Side-chain requirements of a nanobody against VapC

This site on the bacterial ribonuclease VapC poses a mixed chemical problem. Hydrophobic side chains on its strands lie beside aspartates, while the surrounding helices and loops are rich in arginine. A binder has to cover the nonpolar surface without stranding charged groups away from water.

The target sequence is: MAAIYLDSSAIVKLAVREPESDALRRYLRTRRPRVSSALARTEVMRALLHQGEPARKAGRRVLANLDLLRVDNRVLDLAGGLLPFELRTLDAIHLATAQRLGVDLGRLCTYDERMRDAAEALGLVVIAPC

The starting nanobody (VHH) is: EVQLVESGGGVVQPGGSLRLSCAASGFTISNYVLYWYRQAAGIERELIASIDKNGRPYYVKSVKGRFTISRDNSENTMYLQMNSLRAEDTGLYYCATLDLNPGSPDAYMHWGQGTLVTVSS

The two are predicted to dock like this:
């Protein structure tokens, strides 16, 4: 069973209409489980703050459709050691969380260039439907 | 201890109906996406339906319109209503959920033991 991991850049495109949103929705139509980090609760809602209550409501609906993995000490310790050095903390936590899925991880979906580059260096299969 | 227990399987004629239940213990289902899988003989388990934390369902094409997934968070139970059953629906039906803090990277789904559905004329 191969899960698809979505970072917050991907989740936001499911909540609001952006150029890649239709392609992303088509790609995900039949793909389950859909997984992310518990961090996404915060990241997505903060990204939607300026867009009003309809957007925030859509964000909560998208998050309800995801399995959100807890951020525990193991994830934090793994994230603290991930390369490259310029990887941002929240991106490192997402990658560490995705790595914890092991053989159950299918693909990581991100539209963030730094996240994509780090994930590919770790040997993860990255997708950004457009 | 996390447990999922399926029930409600049985033998039914084509066109008949069955209602499956999945009783959860050791955790509260309200924070989980819940899944129904089925396994026909000699085939790997296949996802057939899921229901998200707000009760929004997803169905694969082969069961859409015939099966209805639902959840009752107060009873800590998920259901699968199966109507218009066909011979190809025969198999072992499992409920499942994702372990949100897995101890091993190789095993992160919690599975029930399954309930058998046989559709025969």
């Amino acid at each position: 069973m191969a899960a698809i991991y979505l970072d917050s850049s991907a989740i936001v495109k499911l909540a609001v209409r952006e150029p890649e949103s239709d392609a992303l929705r088509r790609y995900l139509r039949t793909r389950r489980p859909r997984v992310s980090s518990a961090l996404a609760r915060t990241e997505v809602m903060r990204a939607l703050l300026h867009q009003g209550e309809p957007a925030r409501k859509a964000g909560r609906r998208v998050l309800a459709n995801l399995d959100l993995l807890r951020v525990d000490n193991r994830v934090l310790d793994l994230a603290g050691g991930l390369l490259p050095f310029e990887l941002r903390t929240l991106d490192a936590i997402h990658l560490a969380t995705a790595q914890r899925l092991g053989v159950d991880l299918g693909r990581l979906c991100t539209y963030d260039e730094r996240m994509r580059d780090a994930a590919e260096a770790l040997g993860l299969v990255v997708i950004a439907p457009c | 201890e996390v447990q999922l227990v399926e029930s409600g399987g049985g033998v039914v004629q084509p066109g008949g109906s069955l209602r499956l239940s999945c009783a959860a213990s050791g955790f509260t289902i309200s924070n989980y996406v819940l899944y129904w899988y089925r396994q026909a003989a000699g085939i790997e388990r296949e996802l057939i339906a899921s229901i998200d934390k707000n009760g929004r369902p997803y169905y694969v094409k082969s069961v859409k319109g015939r099966f209805t997934i639902s959840r009752d968070n107060s009873e800590n139970t998920m259901y699968l209503q199966m109507n218009s059953l066909r011979a190809e629906d025969t198999g072992l039906y499992y409920c499942a959920t994702l372990d949100l803090n897995p101890g091993s990277p190789d095993a992160y789904m919690h599975w029930g033991q399954g309930t058998l559905v046989t559709v025969s004329s």

All structures and binding effects here are computed, and experiments would be needed to confirm them. Numbering runs sequentially along each chain and follows no antibody scheme. Every substitution is made in the binder, on the best design so far, called the baseline.

The first variant combines Y35F and G103Y. In CDR1, Y35 rests on target P33 and hydrogen-bonds to D67, while G103 in CDR3 grazes target R74. Given both substitutions, the variant is expected to fall far short of the baseline in binding. No reliable bound structure emerges. Losing the hydroxyl that reaches D67 could be responsible, as could replacing a flexible glycine with a bulky ring.

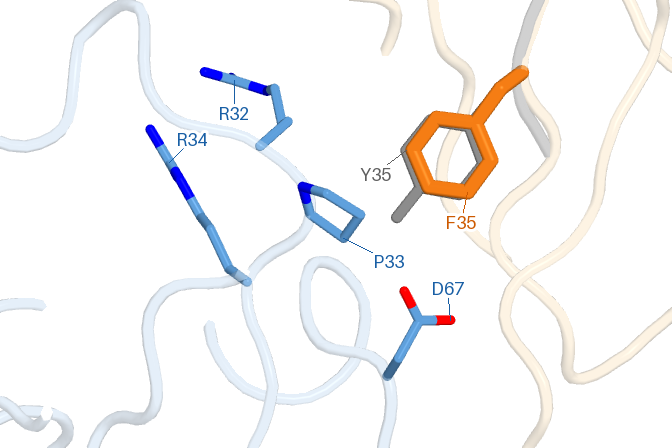
Y35F on the baseline pose near target R32, P33, R34 and D67, with the old side chain gray, the new one orange and target residues blue. Dashes in these pictures mark polar contacts in a single prediction; only those that persist from model to model count as bonds in the text.

P102Q and P105E replace two CDR3 prolines that each brush target R100. The predicted verdict is a gain, and this variant becomes the baseline. Q102 finds no lasting partner, while E105 forms a salt bridge with target R74. An acid plausibly suits this basic patch, but the two effects are not separated.

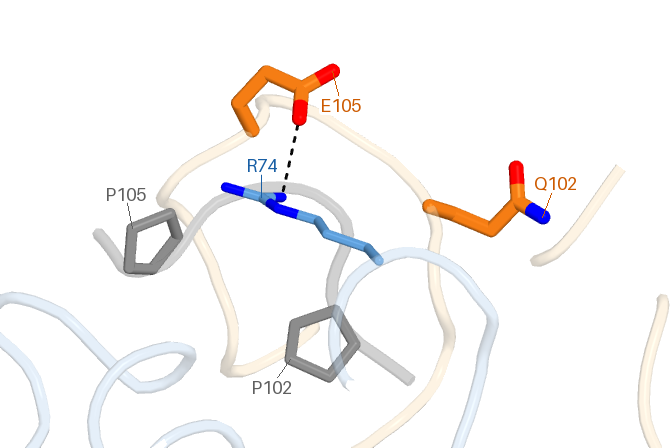
P105E and P102Q with target R74, the old binder laid onto the new pose.

S104Y enlarges a CDR3 serine that has no consistent target contact. Taken on its own, it is predicted to disfavor binding and is dropped. The tyrosine does lie against target R74, so the added contact does not explain the result.

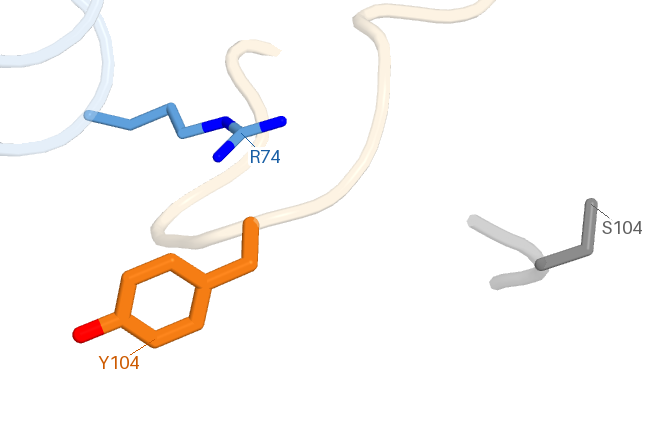
S104Y with target R74, the old binder laid onto the new pose.

N54D and Y58N alter CDR2, where N54 lightly touches target A64 and Y58 lies against target R32. The variant shows a large loss in computed affinity and has no dependable pose. Removing the ring from the arginine may be costly, though the new charge at position 54 could also contribute.

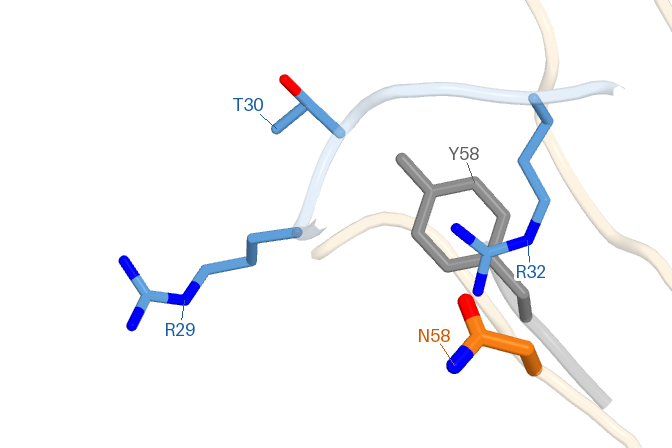
Y58N with target R29, T30 and R32.

D52N and K53P change neighboring CDR2 residues. D52 sits against target A64 and N65, hydrogen-bonding to the latter, and K53 contacts A64 and hydrogen-bonds to the target backbone at A64 and L66. The prediction is a severe impairment, with no convincing placement of the binder. Proline lacks an amide hydrogen and may disturb the backbone pairing, but the charge at position 52 disappears too.

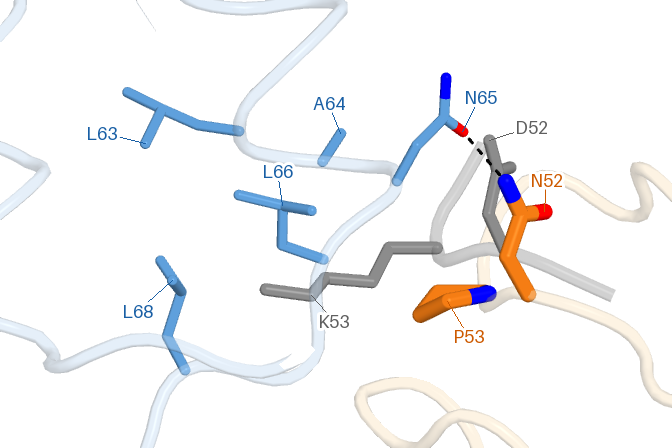
D52N and K53P with target L63, A64, N65, L66 and L68.

D99L replaces a CDR3 aspartate that contacts target L69 and forms a salt bridge with R100. The modelled interaction loses strength against the baseline. Leucine holds no steady contact, although binder R56, L100 and A107 gain contacts with target R61, R100 and L69, respectively. These apparently do not repay the lost charge pair.

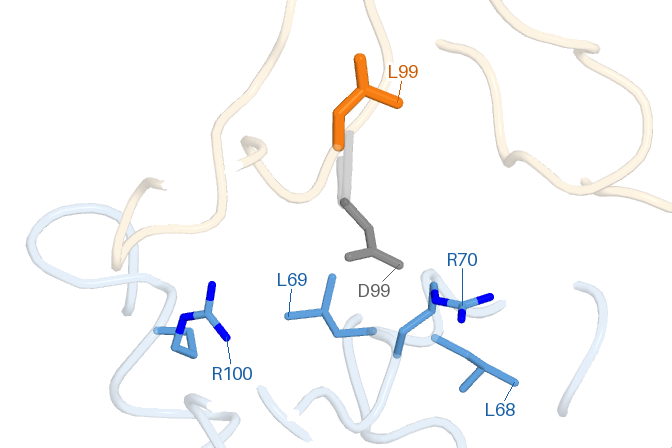
D99L with target L68, L69, R70 and R100.

N101S and E105P change an asparagine that skims target R70 and the glutamate paired with target R74. Given these, the variant is expected to roughly equal the baseline in binding, and it is not adopted. S101 still skims R70, and P105 only brushes R74 and R100. The salt bridge therefore seems dispensable here, unless the serine offsets its loss.

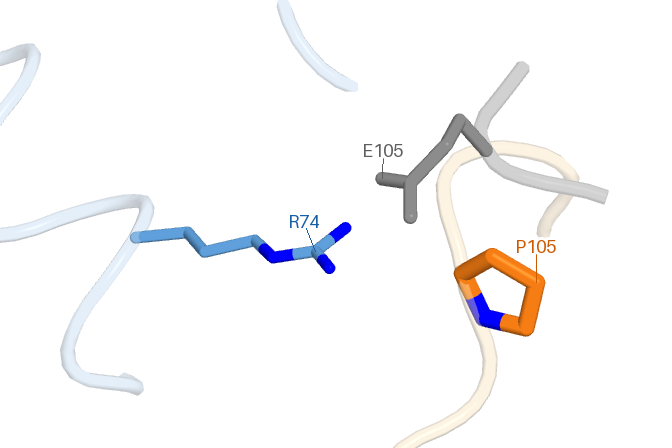
E105P with target R74.

D52T and E105N remove two acids, one hydrogen-bonded to target N65 and the other paired with target R74. The computed verdict is a large loss, without a well-defined complex. Since position 105 has just tolerated proline, suspicion falls more on D52T.

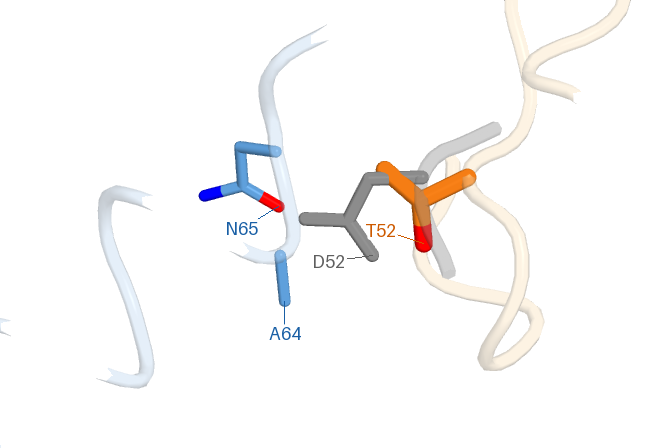
D52T with target A64 and N65.

L98K places a charge where a CDR3 leucine lies against target V35 and D67. By itself, it is predicted to disfavor binding strongly, and the pose becomes uncertain. Despite the nearby aspartate, burying a lysine against valine probably costs too much hydration.

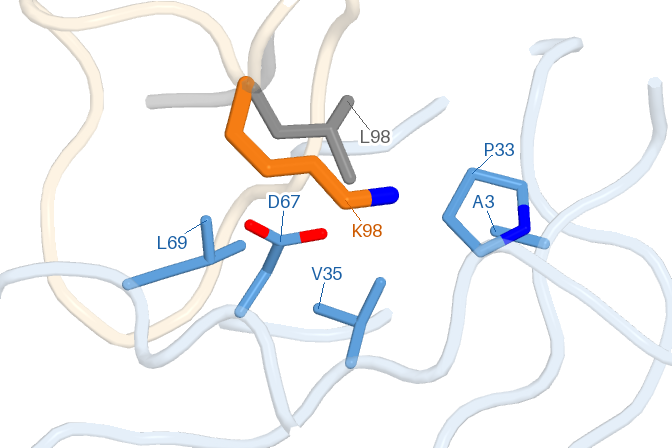
L98K on the baseline pose, with target A3, P33, V35, D67 and L69.

D52N and R56Y replace the aspartate bonded to target N65 and a CDR2 arginine close to the like charge of target R61. Predicted affinity falls steeply, leaving no trustworthy contacts to inspect. Any relief of repulsion seems outweighed, perhaps by the change at position 52, although the tyrosine may carry its own cost.

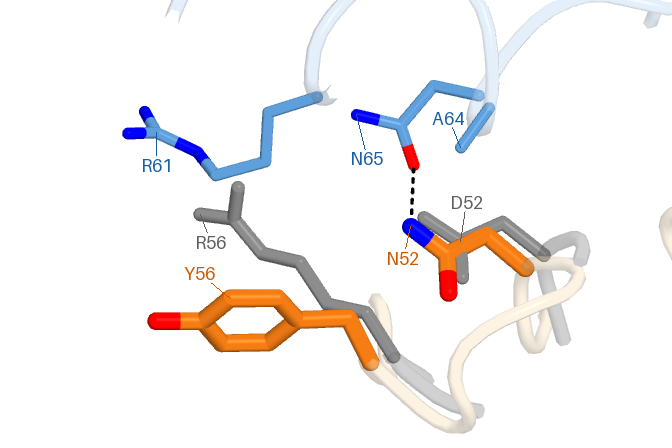
D52N and R56Y with target R61, A64 and N65.

D52L and L98H change both the aspartate on target A64 and N65 and the leucine on target V35 and D67. The models indicate a probable impairment. The binder adopts a different pose, with L52 against target D117, E120 and A121, and H98 touching target V125 and hydrogen-bonding to the G123 backbone. This move suggests that the original site accommodates the pair poorly.

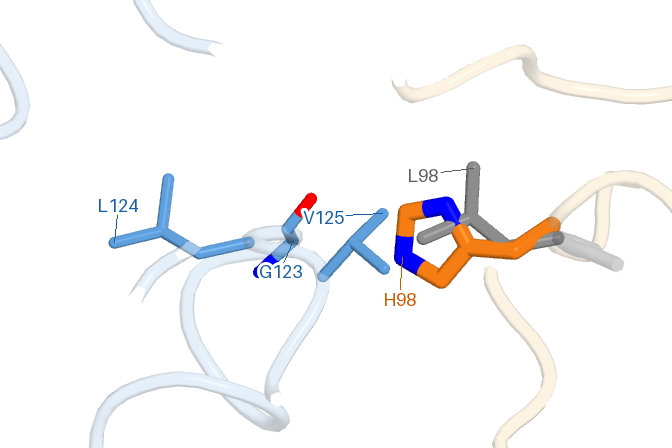
L98H with target G123, L124 and V125, the old binder laid onto the new pose.

S50K lengthens a CDR2 serine in marginal contact with target R32. The computed interaction loses much of its strength against the baseline, and no clear binding mode remains. Lysine may crowd the interface while bringing positive charge toward the arginine.

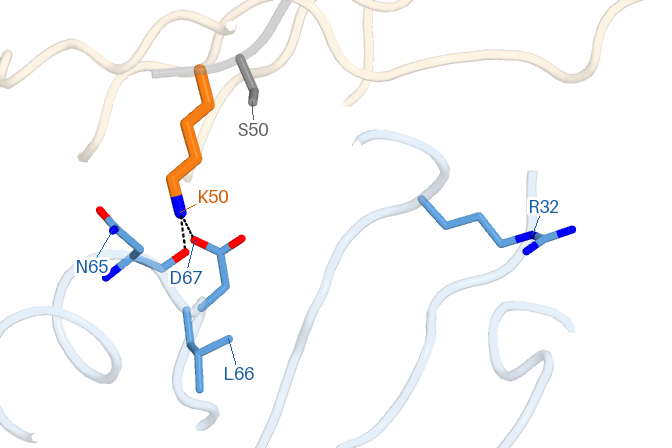
S50K with target R32, N65, L66 and D67.

D52T now appears alone, at the contact with target A64 and N65. Given this substitution, the variant is expected to bind far less well than the baseline, and it cannot be placed reliably. This change thus suffices for a large loss without E105N. Branched, neutral threonine probably cannot reproduce the carboxylate's hydrogen bonding.

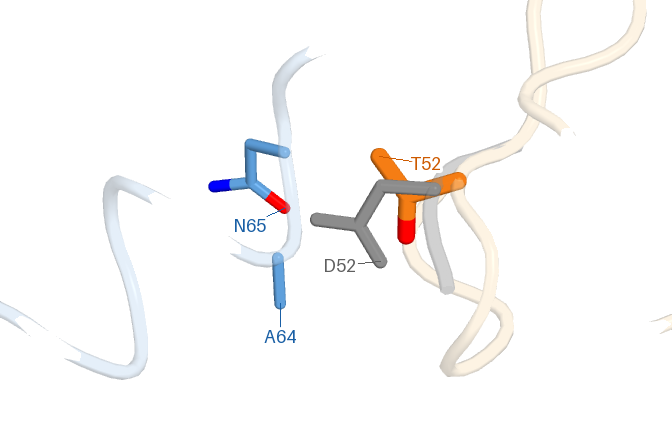
D52T beside target A64 and N65.

L98Y puts an aromatic ring in place of the leucine on target V35 and D67. The predicted verdict is a heavy loss, with no credible pose. Together with the lysine and histidine variants, this suggests a space suited to a moderately sized aliphatic side chain.

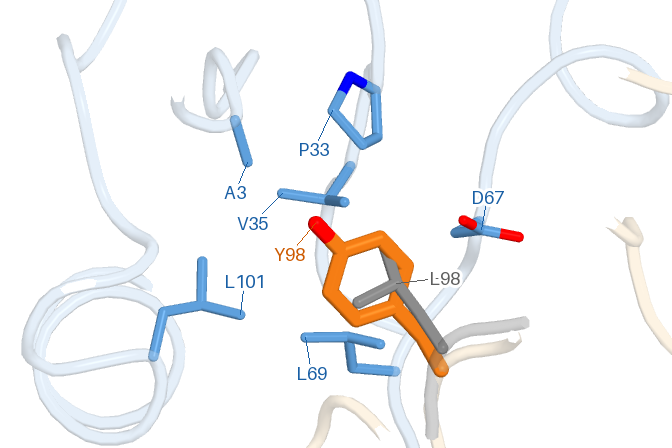
L98Y with target A3, P33, V35, D67, L69 and L101.

Y58P replaces the tyrosine resting on target R32. Taken alone, it appears in the models to disfavor binding greatly, and the complex is left unresolved. Both this and the Y58N variant remove the ring, pointing to its packing as important, though proline may also distort the backbone.

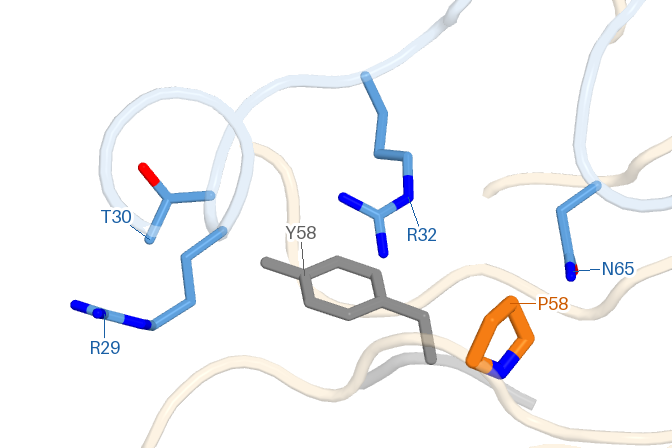
Y58P with target R29, T30, R32 and N65.

Y108H changes a CDR3 tyrosine in faint contact with target R100, L101 and D104. The variant shows a gain in predicted affinity and becomes the baseline. H108 only grazes D104, but binder A107 now meets target L69 and R100, and binder R56 meets target R61. The smaller ring may let the loop settle closer.

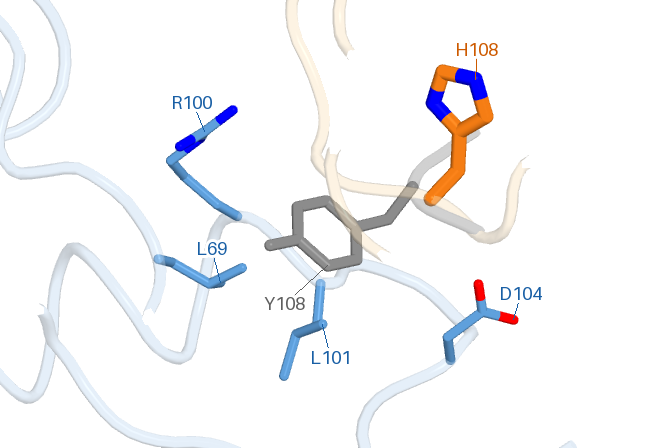
Y108H with target L69, R100, L101 and D104.

Q102P restores the starting proline where glutamine has no persistent target contact. The prediction is a probable improvement, and the substitution is kept. P102 merely brushes target R100, but binder L100 gains packing on target D67 and a backbone hydrogen bond with R70, which binder N101 also contacts. Binder L98 and D99 lose contact with target L69, and D99 loses a salt bridge to R70. Proline may act by stiffening the loop in a shape suited to backbone pairing.

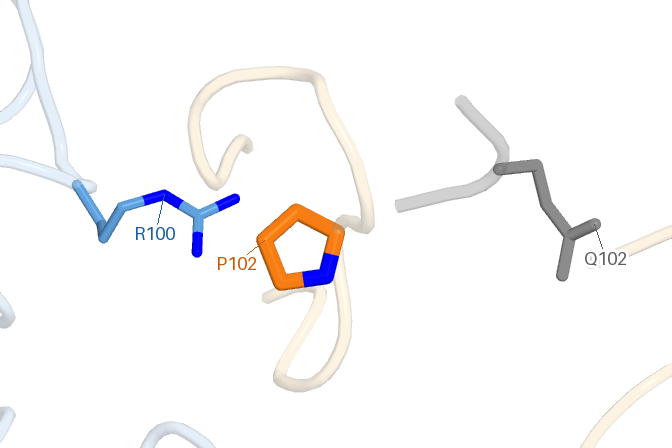
Q102P with target R100, the old binder laid onto the new pose.

The best design overall differs from the start by P105E and Y108H. It is predicted to bind far better, through a confidently modelled interface.

Its sequence is: EVQLVESGGGVVQPGGSLRLSCAASGFTISNYVLYWYRQAAGIERELIASIDKNGRPYYVKSVKGRFTISRDNSENTMYLQMNSLRAEDTGLYYCATLDLNPGSEDAHMHWGQGTLVTVSS

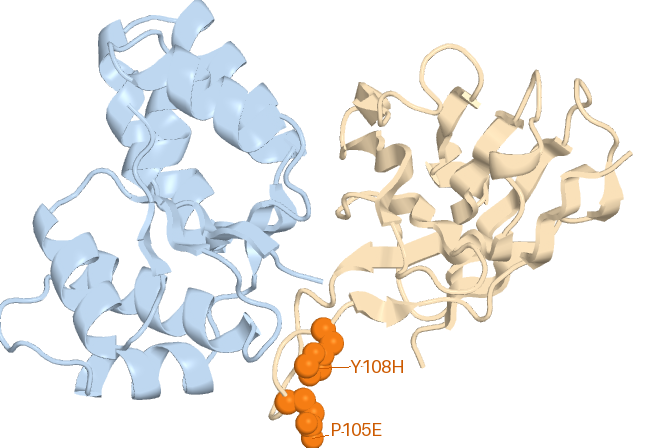
The whole final complex, with the target pale blue, the binder pale orange and the side chains that differ from the start as orange spheres.

The predictions favor a binder anchored along target A64 to R70. In CDR2, that means aspartate at position 52 for target N65, backbone pairing from K53, and tyrosine at 58 against target R32. In CDR3, it means leucine at 98 on target V35, aspartate at 99 near the target arginines, and backbone pairing from L100. Binder Y35 bonds to target D67 and seems worth keeping, although its contribution is not isolated.

Farther along CDR3, the models favor proline at 102 and histidine at 108, which hydrogen-bonds to target D104 in the final complex. Glutamate at 105 is less clearly needed, and in that complex it reaches target R100 through a backbone hydrogen bond. The predictions argue against lysine at binder position 50, neutral replacements at 52, proline at 58, charged or aromatic residues at 98, leucine at 99 and tyrosine at 104.